A minibinder for urease subunit gamma

Our target is the gamma subunit of urease, the enzyme that hydrolyses urea. The site is a mostly helical surface near the start of the chain, where a hydrophobic patch lies beside a cluster of arginines.

The target sequence is: MNLTPKEQERLTVFMAAELARRRKERGVALNHPESVAYISDWCFERGRDGWSVAEIRAEATQLLDPEDVMEGVPEMVDIIQVEPTFPDGTKLVTVHDPIRSTAGTESDSEPESAADGGDPADAEEADS

We start from this 70-residue minibinder: SMNIFDFGRMMVKAVKKFFSEDLDEAGLDELEAQAIAQIRAEVPPEDIDEYIAVGRRGFAGMKRYARENN

The two are predicted to dock like this:
């Protein structure tokens, strides 16, 4: 079996995110690559779950707070861009400034109305 | 040094080799030993056990696949 470049990228992100999820569960502050892997893998999985691009964008900013990451990481992760495969095709998902403080009220127009999204607490033994 | 994306790439290379060479469990044990050695050499000491744990899960999955399909 030969994996395409896109399949190799997806699997690379999945394996990296396994490490990031375990560290977050232990309360270890994530570094820059760990934060990117954590958010990216979540976006890929929600695409497979059939979430809309809008739902993913809205909820992806709720995954990591500044306290979850090392100092300076929120500013280093200014954009996450992935192309998940949805049930109806591959679509681009772009998330701006995904690591934000949720303390205090943000604008009332922010999408707190997004569907329930959960952080994976632990990676499933998901192959392929 | 190895960051988590480097780790991911290492695991993908192992998967590619497993399928392209039709490795059995002995071949997978050898790849696992090589991966663990690389982790010990390139991952910061405080992170080694965690990288090894995730790596071993990946190889366990491949070994399970080999038993069920060979």
């Amino acid at each position: 079996m030969n994996l395409t470049p896109k399949e190799q990228e997806r699997l690379t992100v999945f394996m990296a995110a396994e490490l990031a999820r375990r560290r977050k569960e232990r309360g270890v502050a994530l570094n820059h690559p760990e934060s990117v892997a954590y958010i990216s893998d979540w976006c890929f999985e929600r695409g497979r779950d059939g979430w809309s691009v809008a739902e993913i964008r809205a909820e992806a900013t709720q995954l990591l707070d500044p306290e979850d990451v090392m100092e300076g990481v929120p500013e280093m992760v200014d954009i996450i861009q992935v192309e998940p495969t949805f049930p109806d095709g591959t679509k681009l998902v772009t998330v701006h400034d995904p690591i934000r403080s949720t303390a205090g009220t943000e604008s009332d127009s922010e999408p707190e109305s997004a569907a329930d999204g959960g952080d994976p607490a632990d990676a499933e033994e998901a192959d392929s | 040094s190895m960051n988590i994306f480097d780790f991911g790439r290492m695991m993908v290379k192992a998967v590619k080799k497993f399928f392209s060479e039709d490795l059995d469990e002995a071949g997978l044990d050898e790849l696992e030993a090589q991966a663990i050695a690389q982790i010990r050499a390139e991952v910061p000491p405080e992170d080694i056990d965690e990288y090894i744990a995730v790596g071993r899960r990946g190889f366990a999955g491949m070994k399970r696949y080999a038993r069920e399909n060979n």

The binder's first helix lays I4, F5, F7 and M11 across the patch, which includes target M15, A16, L19 and P33, then continues toward the target's N-terminus. Its third helix faces target L19 and the charged E18, R22, R23 and R26. All the structures here, and the effects on binding judged from them, are computed rather than measured. Changes always refer to the binder, and each variant is compared with its parent, the best design so far.

We begin with F5Y+F7V, which is predicted to diminish binding. In the parent, binder F5 rests against target A16, P33, V36 and A37, while F7 covers target M15 and L19. The variant cannot be placed reliably on the target, so either the added hydroxyl or the lost ring could be responsible.

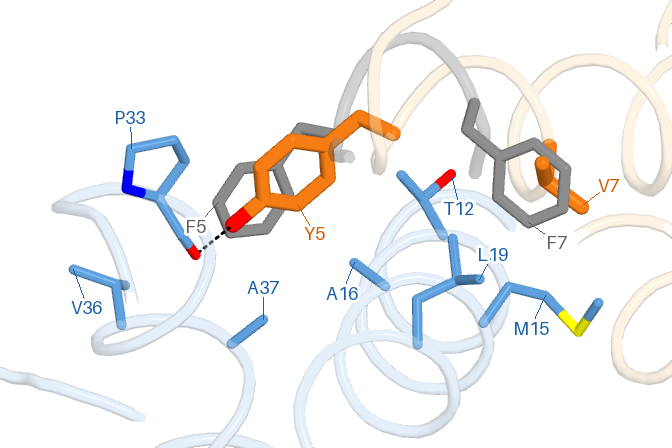
F5Y+F7V is shown near target M15, A16, L19, P33, V36 and A37, with old side chains in gray, new ones in orange and target residues in blue. Each close-up shows one of several predicted models, with close polar atoms joined by dashes; only those that persist from model to model count as bonds in the text.

With F7L+R57K, computed binding goes down. Leucine replaces the ring over target M15 and L19, and lysine replaces the third-helix arginine that forms a salt bridge with target E18. Both changes are chemically conservative, but the binding geometry is uncertain and we cannot separate their effects.

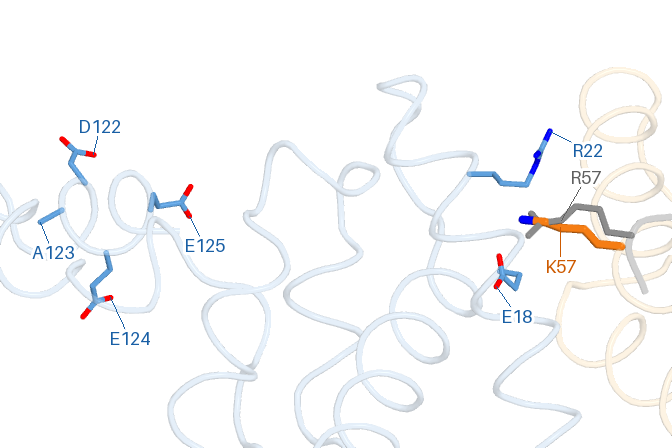
R57K is shown with target E18, R22 and the stretch from D122 to E125.

E50D is predicted to boost binding greatly. On the third helix, the old glutamate pairs with target R23 and R26. Aspartate keeps those salt bridges, adds one to target R22, and packs against R22 and R23. The charge is the same, so the likely advantage is reach: a side chain shorter by one carbon seems to seat its carboxylate better among the arginines. This variant becomes the parent.

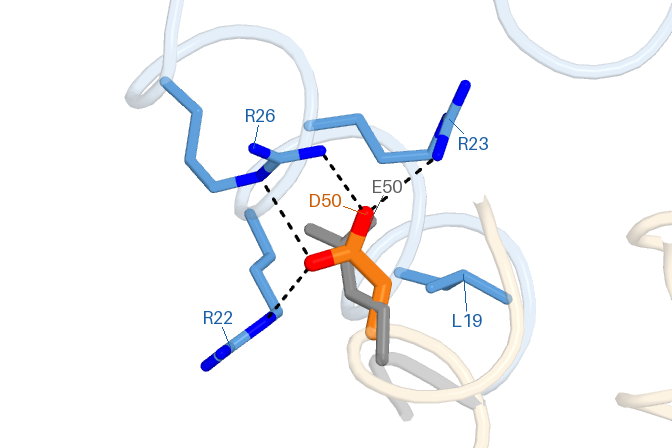
E50D is shown with target L19, R22, R23 and R26.

Now take F5Y alone, for which computed binding goes down sharply. Tyrosine still meets target A16, P33 and A37, and even makes a hydrogen bond to the backbone of A37, but it loses V36. Accommodating the hydroxyl probably shifts the ring out of a snug hydrophobic seat. Notice that a new hydrogen bond need not repay disturbed packing.

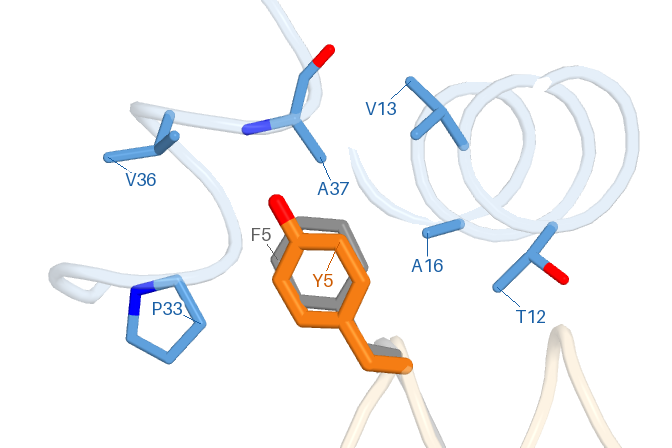
F5Y is shown among target A16, P33, V36 and A37.

F5Q+A53Y is predicted to diminish binding severely. It puts a polar amide where the phenyl ring sat, and a large ring in place of the third-helix alanine that touches target R22. Lost hydrophobic contact and crowding are both plausible, though there is no dependable model of the complex to check them against.

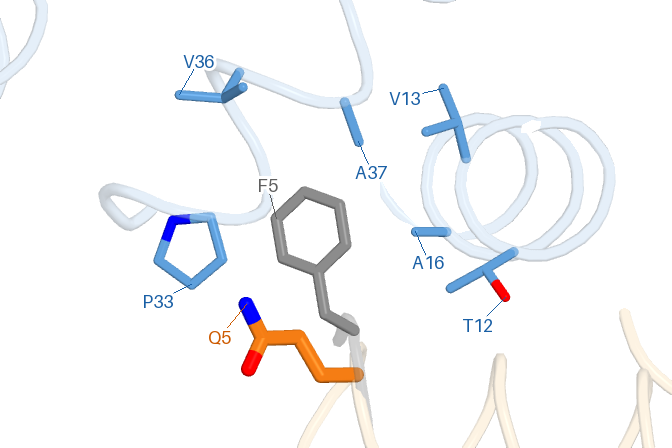
F5Q is shown with target A16, P33, V36 and A37.

For I4V+K16Q, computed binding goes up. Near the start of the first helix, valine keeps isoleucine's contacts with target A16, L19, P33 and E34, giving up only A20, and neighbouring binder N3 now reaches target P33. Farther along, glutamine trades lysine's hydrogen bond and packing with target Q8 for contact with target L3. The helix may settle more comfortably, but neither change can take the credit alone. Both pass into the new parent.

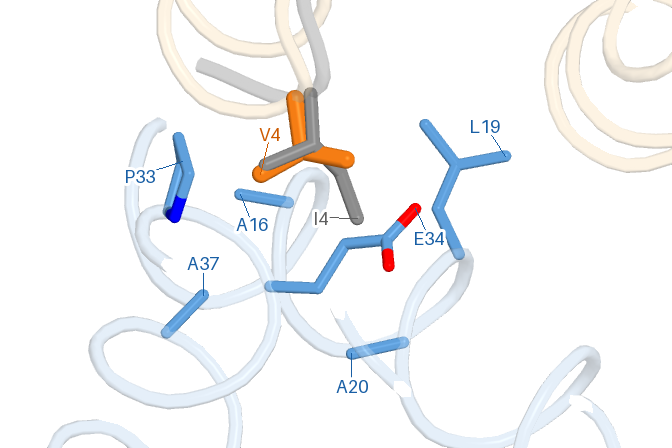
I4V is shown beside target A16, L19, A20, P33 and E34.

Next comes F5H+F7Y+D50Y, and computed binding goes far down. Both phenylalanines on the hydrophobic patch become more polar, and position 50 loses the charge that paired with target R22, R23 and R26. Any of these could hurt, and the predicted arrangement is too uncertain to tell us more.

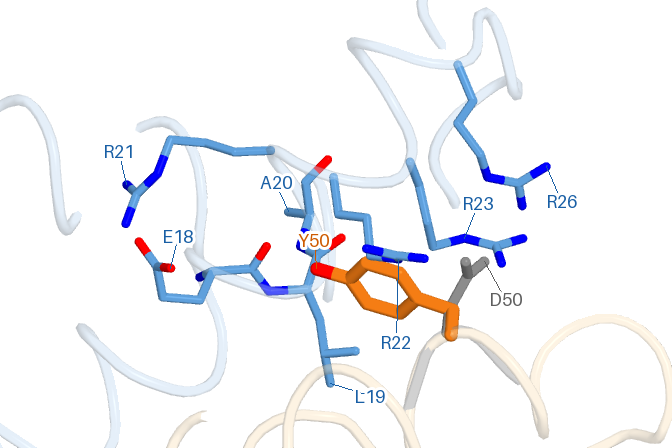
D50Y is shown near target R22, R23 and R26, with the variant superimposed on the parent's pose.

F5R+D47G+R57K is predicted to diminish binding. Arginine at position 5 only grazes target T12 and A16, where phenylalanine was well packed. On the third helix, glycine gives up the salt bridge to target R23, and lysine fails to maintain the one to target E18. With contacts weakening in several places, the cost may be shared.

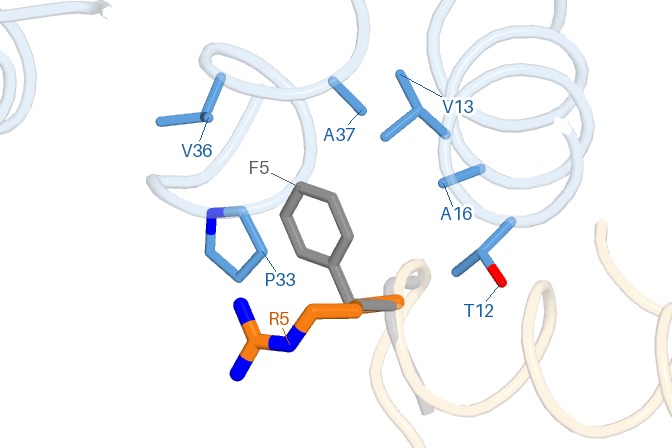
F5R is shown with target T12, A16, P33, V36 and A37.

V15M leaves computed binding about the same. The first-helix valine touches target L11, whereas methionine just brushes target M15. That this exchange costs so little suggests a tolerant position, and the parent keeps its valine.

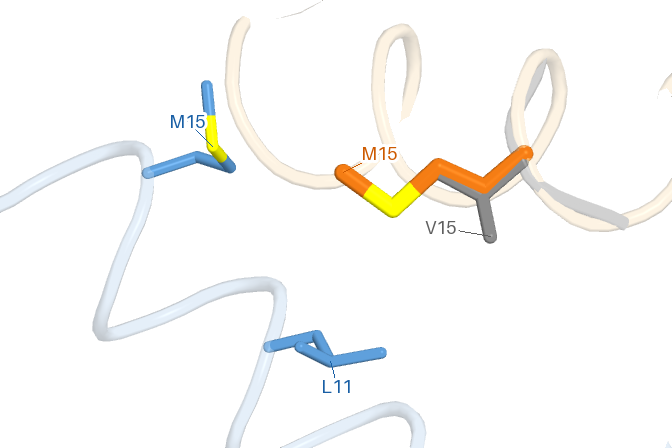
V15M is shown near target L11 and M15, with the old binder superimposed on the new pose.

With V15I, predicted binding is essentially unchanged. Isoleucine is branched like valine and preserves the contact with target L11. Its extra carbon finds no new partner, and the change is not carried forward.

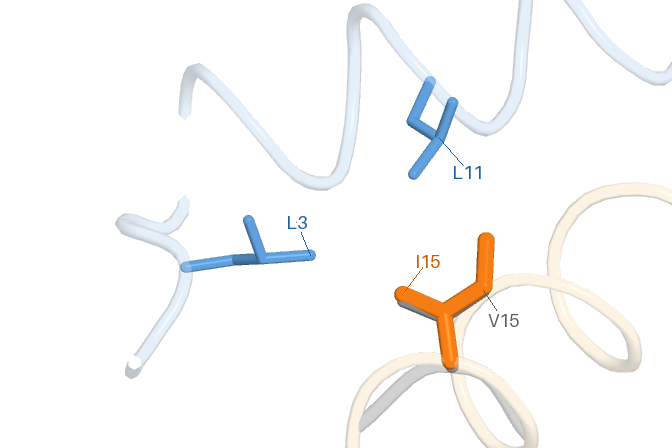
V15I is shown beside target L3 and L11.

V4S+F5M sends computed binding steeply down. Serine retains target A16 but loses L19, P33 and E34, and methionine only skims the surface where the ring sat. Binder F7 also loses its contact with target L19. A small polar residue next to a flexible one apparently cannot hold this end of the helix against the patch.

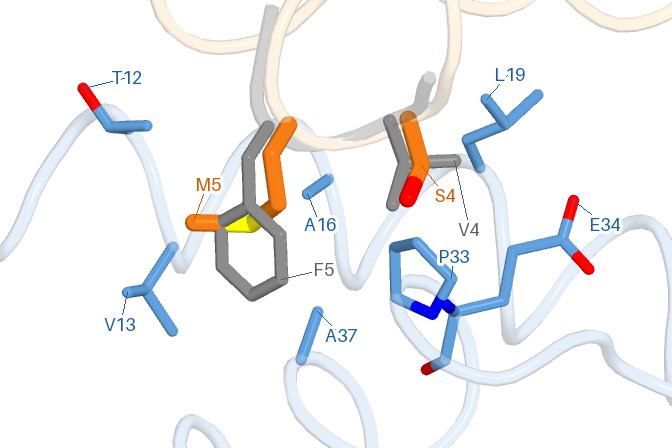
V4S+F5M is shown with target A16, L19, P33, E34 and A37.

F5K+D50P+V54F is predicted to diminish binding greatly. Lysine brings charge to the hydrophobic patch, and proline removes the acid facing the arginines while possibly distorting the third helix. Phenylalanine adds bulk where valine fitted against target E18 and L19. These remain chemical suspicions, since no trustworthy placement emerges for the variant.

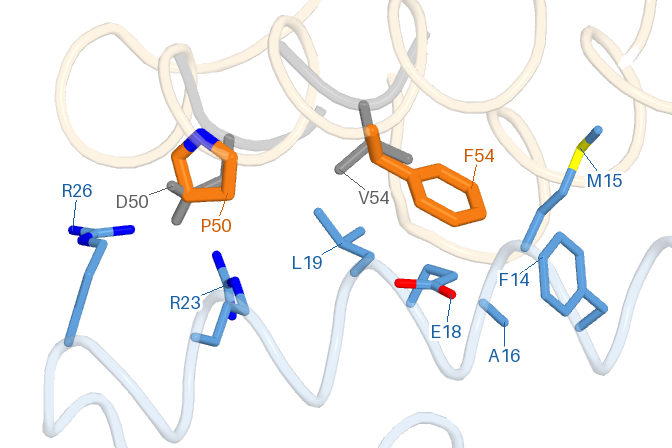
D50P and V54F are shown with target M15, E18, L19, R23 and R26.

F18L+F19L+D22K is predicted to boost binding. Toward the end of the first helix, binder F19 hardly reached target M1, while the leucine replacing it nestles against both M1 and L3. Binder position 18 and loop position 22 have no lasting target contact before or after, and elsewhere binder V54 gains contact with target R22. A better fit at the target's N-terminus is a reasonable reading, although that change is never tested alone. All three join the parent.

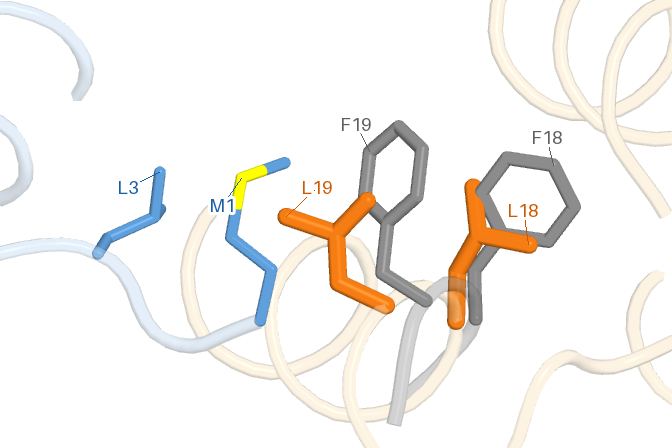
F18L and F19L are shown with target M1 and L3.

With V12I+R57E, computed binding goes down. Isoleucine on the first helix meets target Q8, L11 and T12, just as valine did. The charge reversal at 57 replaces a salt bridge to target E18 with a close approach of like charges. The new glutamate does pair with target R22, but binder D50 loses its own bridge to R22 and its packing against R23, so the acids may be competing. Binder V15 also slips off target L11, and we cannot rule out a part for the isoleucine.

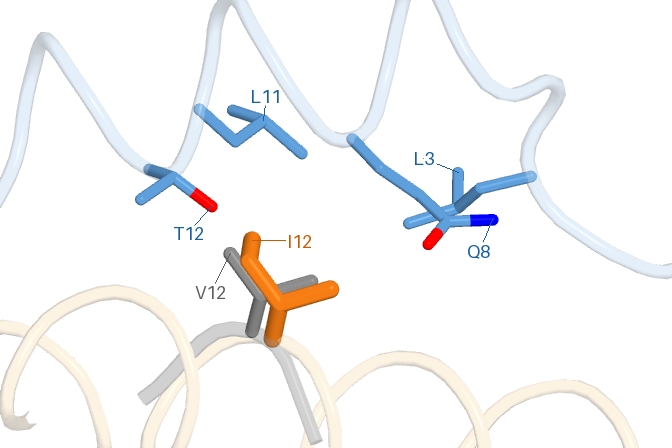
V12I is shown among target L3, Q8, L11 and T12.

For F5A+L19M+D50N, computed binding goes down a long way. Alanine makes only glancing contact with target T12 and A16, while methionine preserves the contacts with target M1 and L3. Asparagine forms hydrogen bonds to target R22 and the backbone of target L19, but being neutral it loses the salt bridges. Elsewhere, binder V54 loses target R22, binder V15 gains target L3, and binder Q16 gains a hydrogen bond to target Q8. The missing ring and charge probably outweigh those additions.

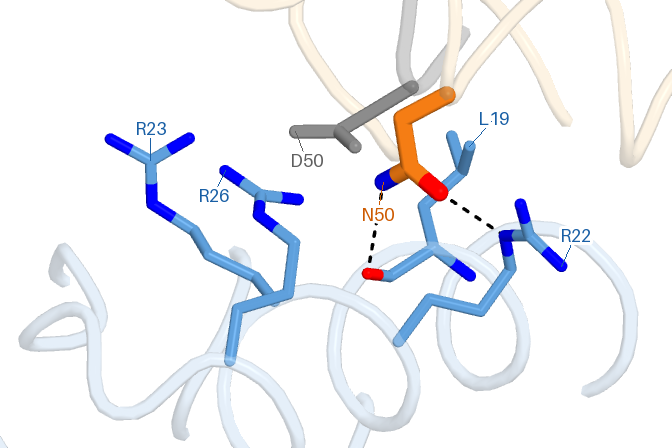
D50N is shown with target L19, R22, R23 and R26.

A14P+G55A+G61A makes little difference to predicted binding. None of these positions, in the first and third helices, holds a contact with the target in either design, though binder R9 now touches target T12. We might expect a proline within a helix to be costly, and the contacts do not explain why it is tolerated. The parent stays as it is.

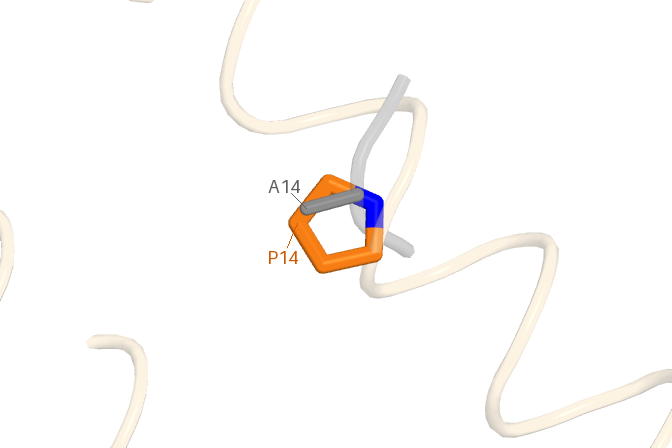
A14P is shown with no target residue near enough to draw.

G8H+A53D is predicted to diminish binding strongly. Binder G8, on the first helix, lightly touches target T12, M15 and A16, so there may be little room for a histidine. Aspartate at 53 could in principle pair with target R22, which the alanine touches, but it also adds negative charge near binder D50. The modelled complex is too uncertain to settle the cause.

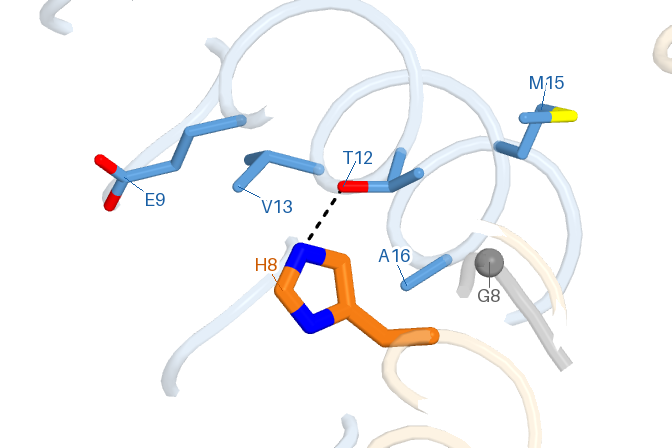
G8H is shown with target E9, T12, V13, M15 and A16.

The best design overall therefore carries I4V+K16Q+F18L+F19L+D22K+E50D. Its computed binding is far above that of the start, and its interface is predicted with confidence.

Its sequence is: SMNVFDFGRMMVKAVQKLLSEKLDEAGLDELEAQAIAQIRAEVPPEDIDDYIAVGRRGFAGMKRYARENN

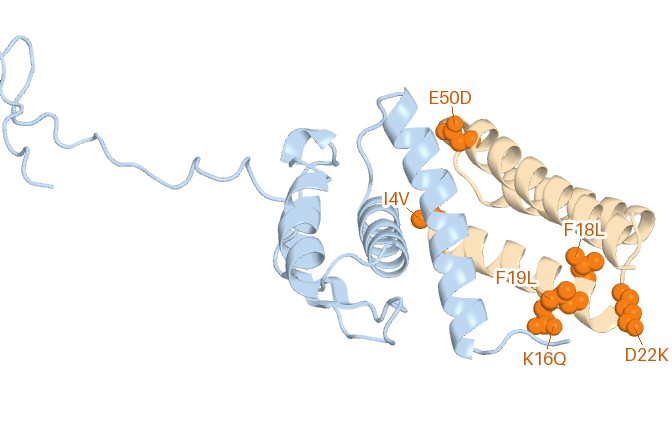
The whole final complex is shown with the target in pale blue, the binder in pale orange and side chains that differ from the start as orange spheres.

So what does this target want from a binder? On the first helix, the predictions favor closely fitted hydrophobic side chains. The clearest case is phenylalanine at 5, against target A16, P33, V36 and A37: every variant that replaces it has lower computed binding, including the one that merely adds a hydroxyl. Around it, binder V4, F7, M11 and V12 cover the neighbouring surface, while position 15 accepts valine, isoleucine or methionine. At the target's N-terminus, the favored design packs binder L19 against target M1 and L3, and binder Q16 makes hydrogen bonds to target N2 and the backbone of M1 and L3.

On the third helix, the predictions favor complementary charges, above all a short acid at 50 among target R22, R23 and R26. Binder D47 pairs with target R23 and binder R57 with target E18, while binder Y51, A53 and V54 supply the packing beside them. They lean against polar or charged replacements on the hydrophobic patch, larger residues at 8 and 53, loss of the acid at 50, and an acid facing target E18. Most of those cautions come from combined changes, so they are less certain than the predicted preferences for phenylalanine at 5 and aspartate at 50.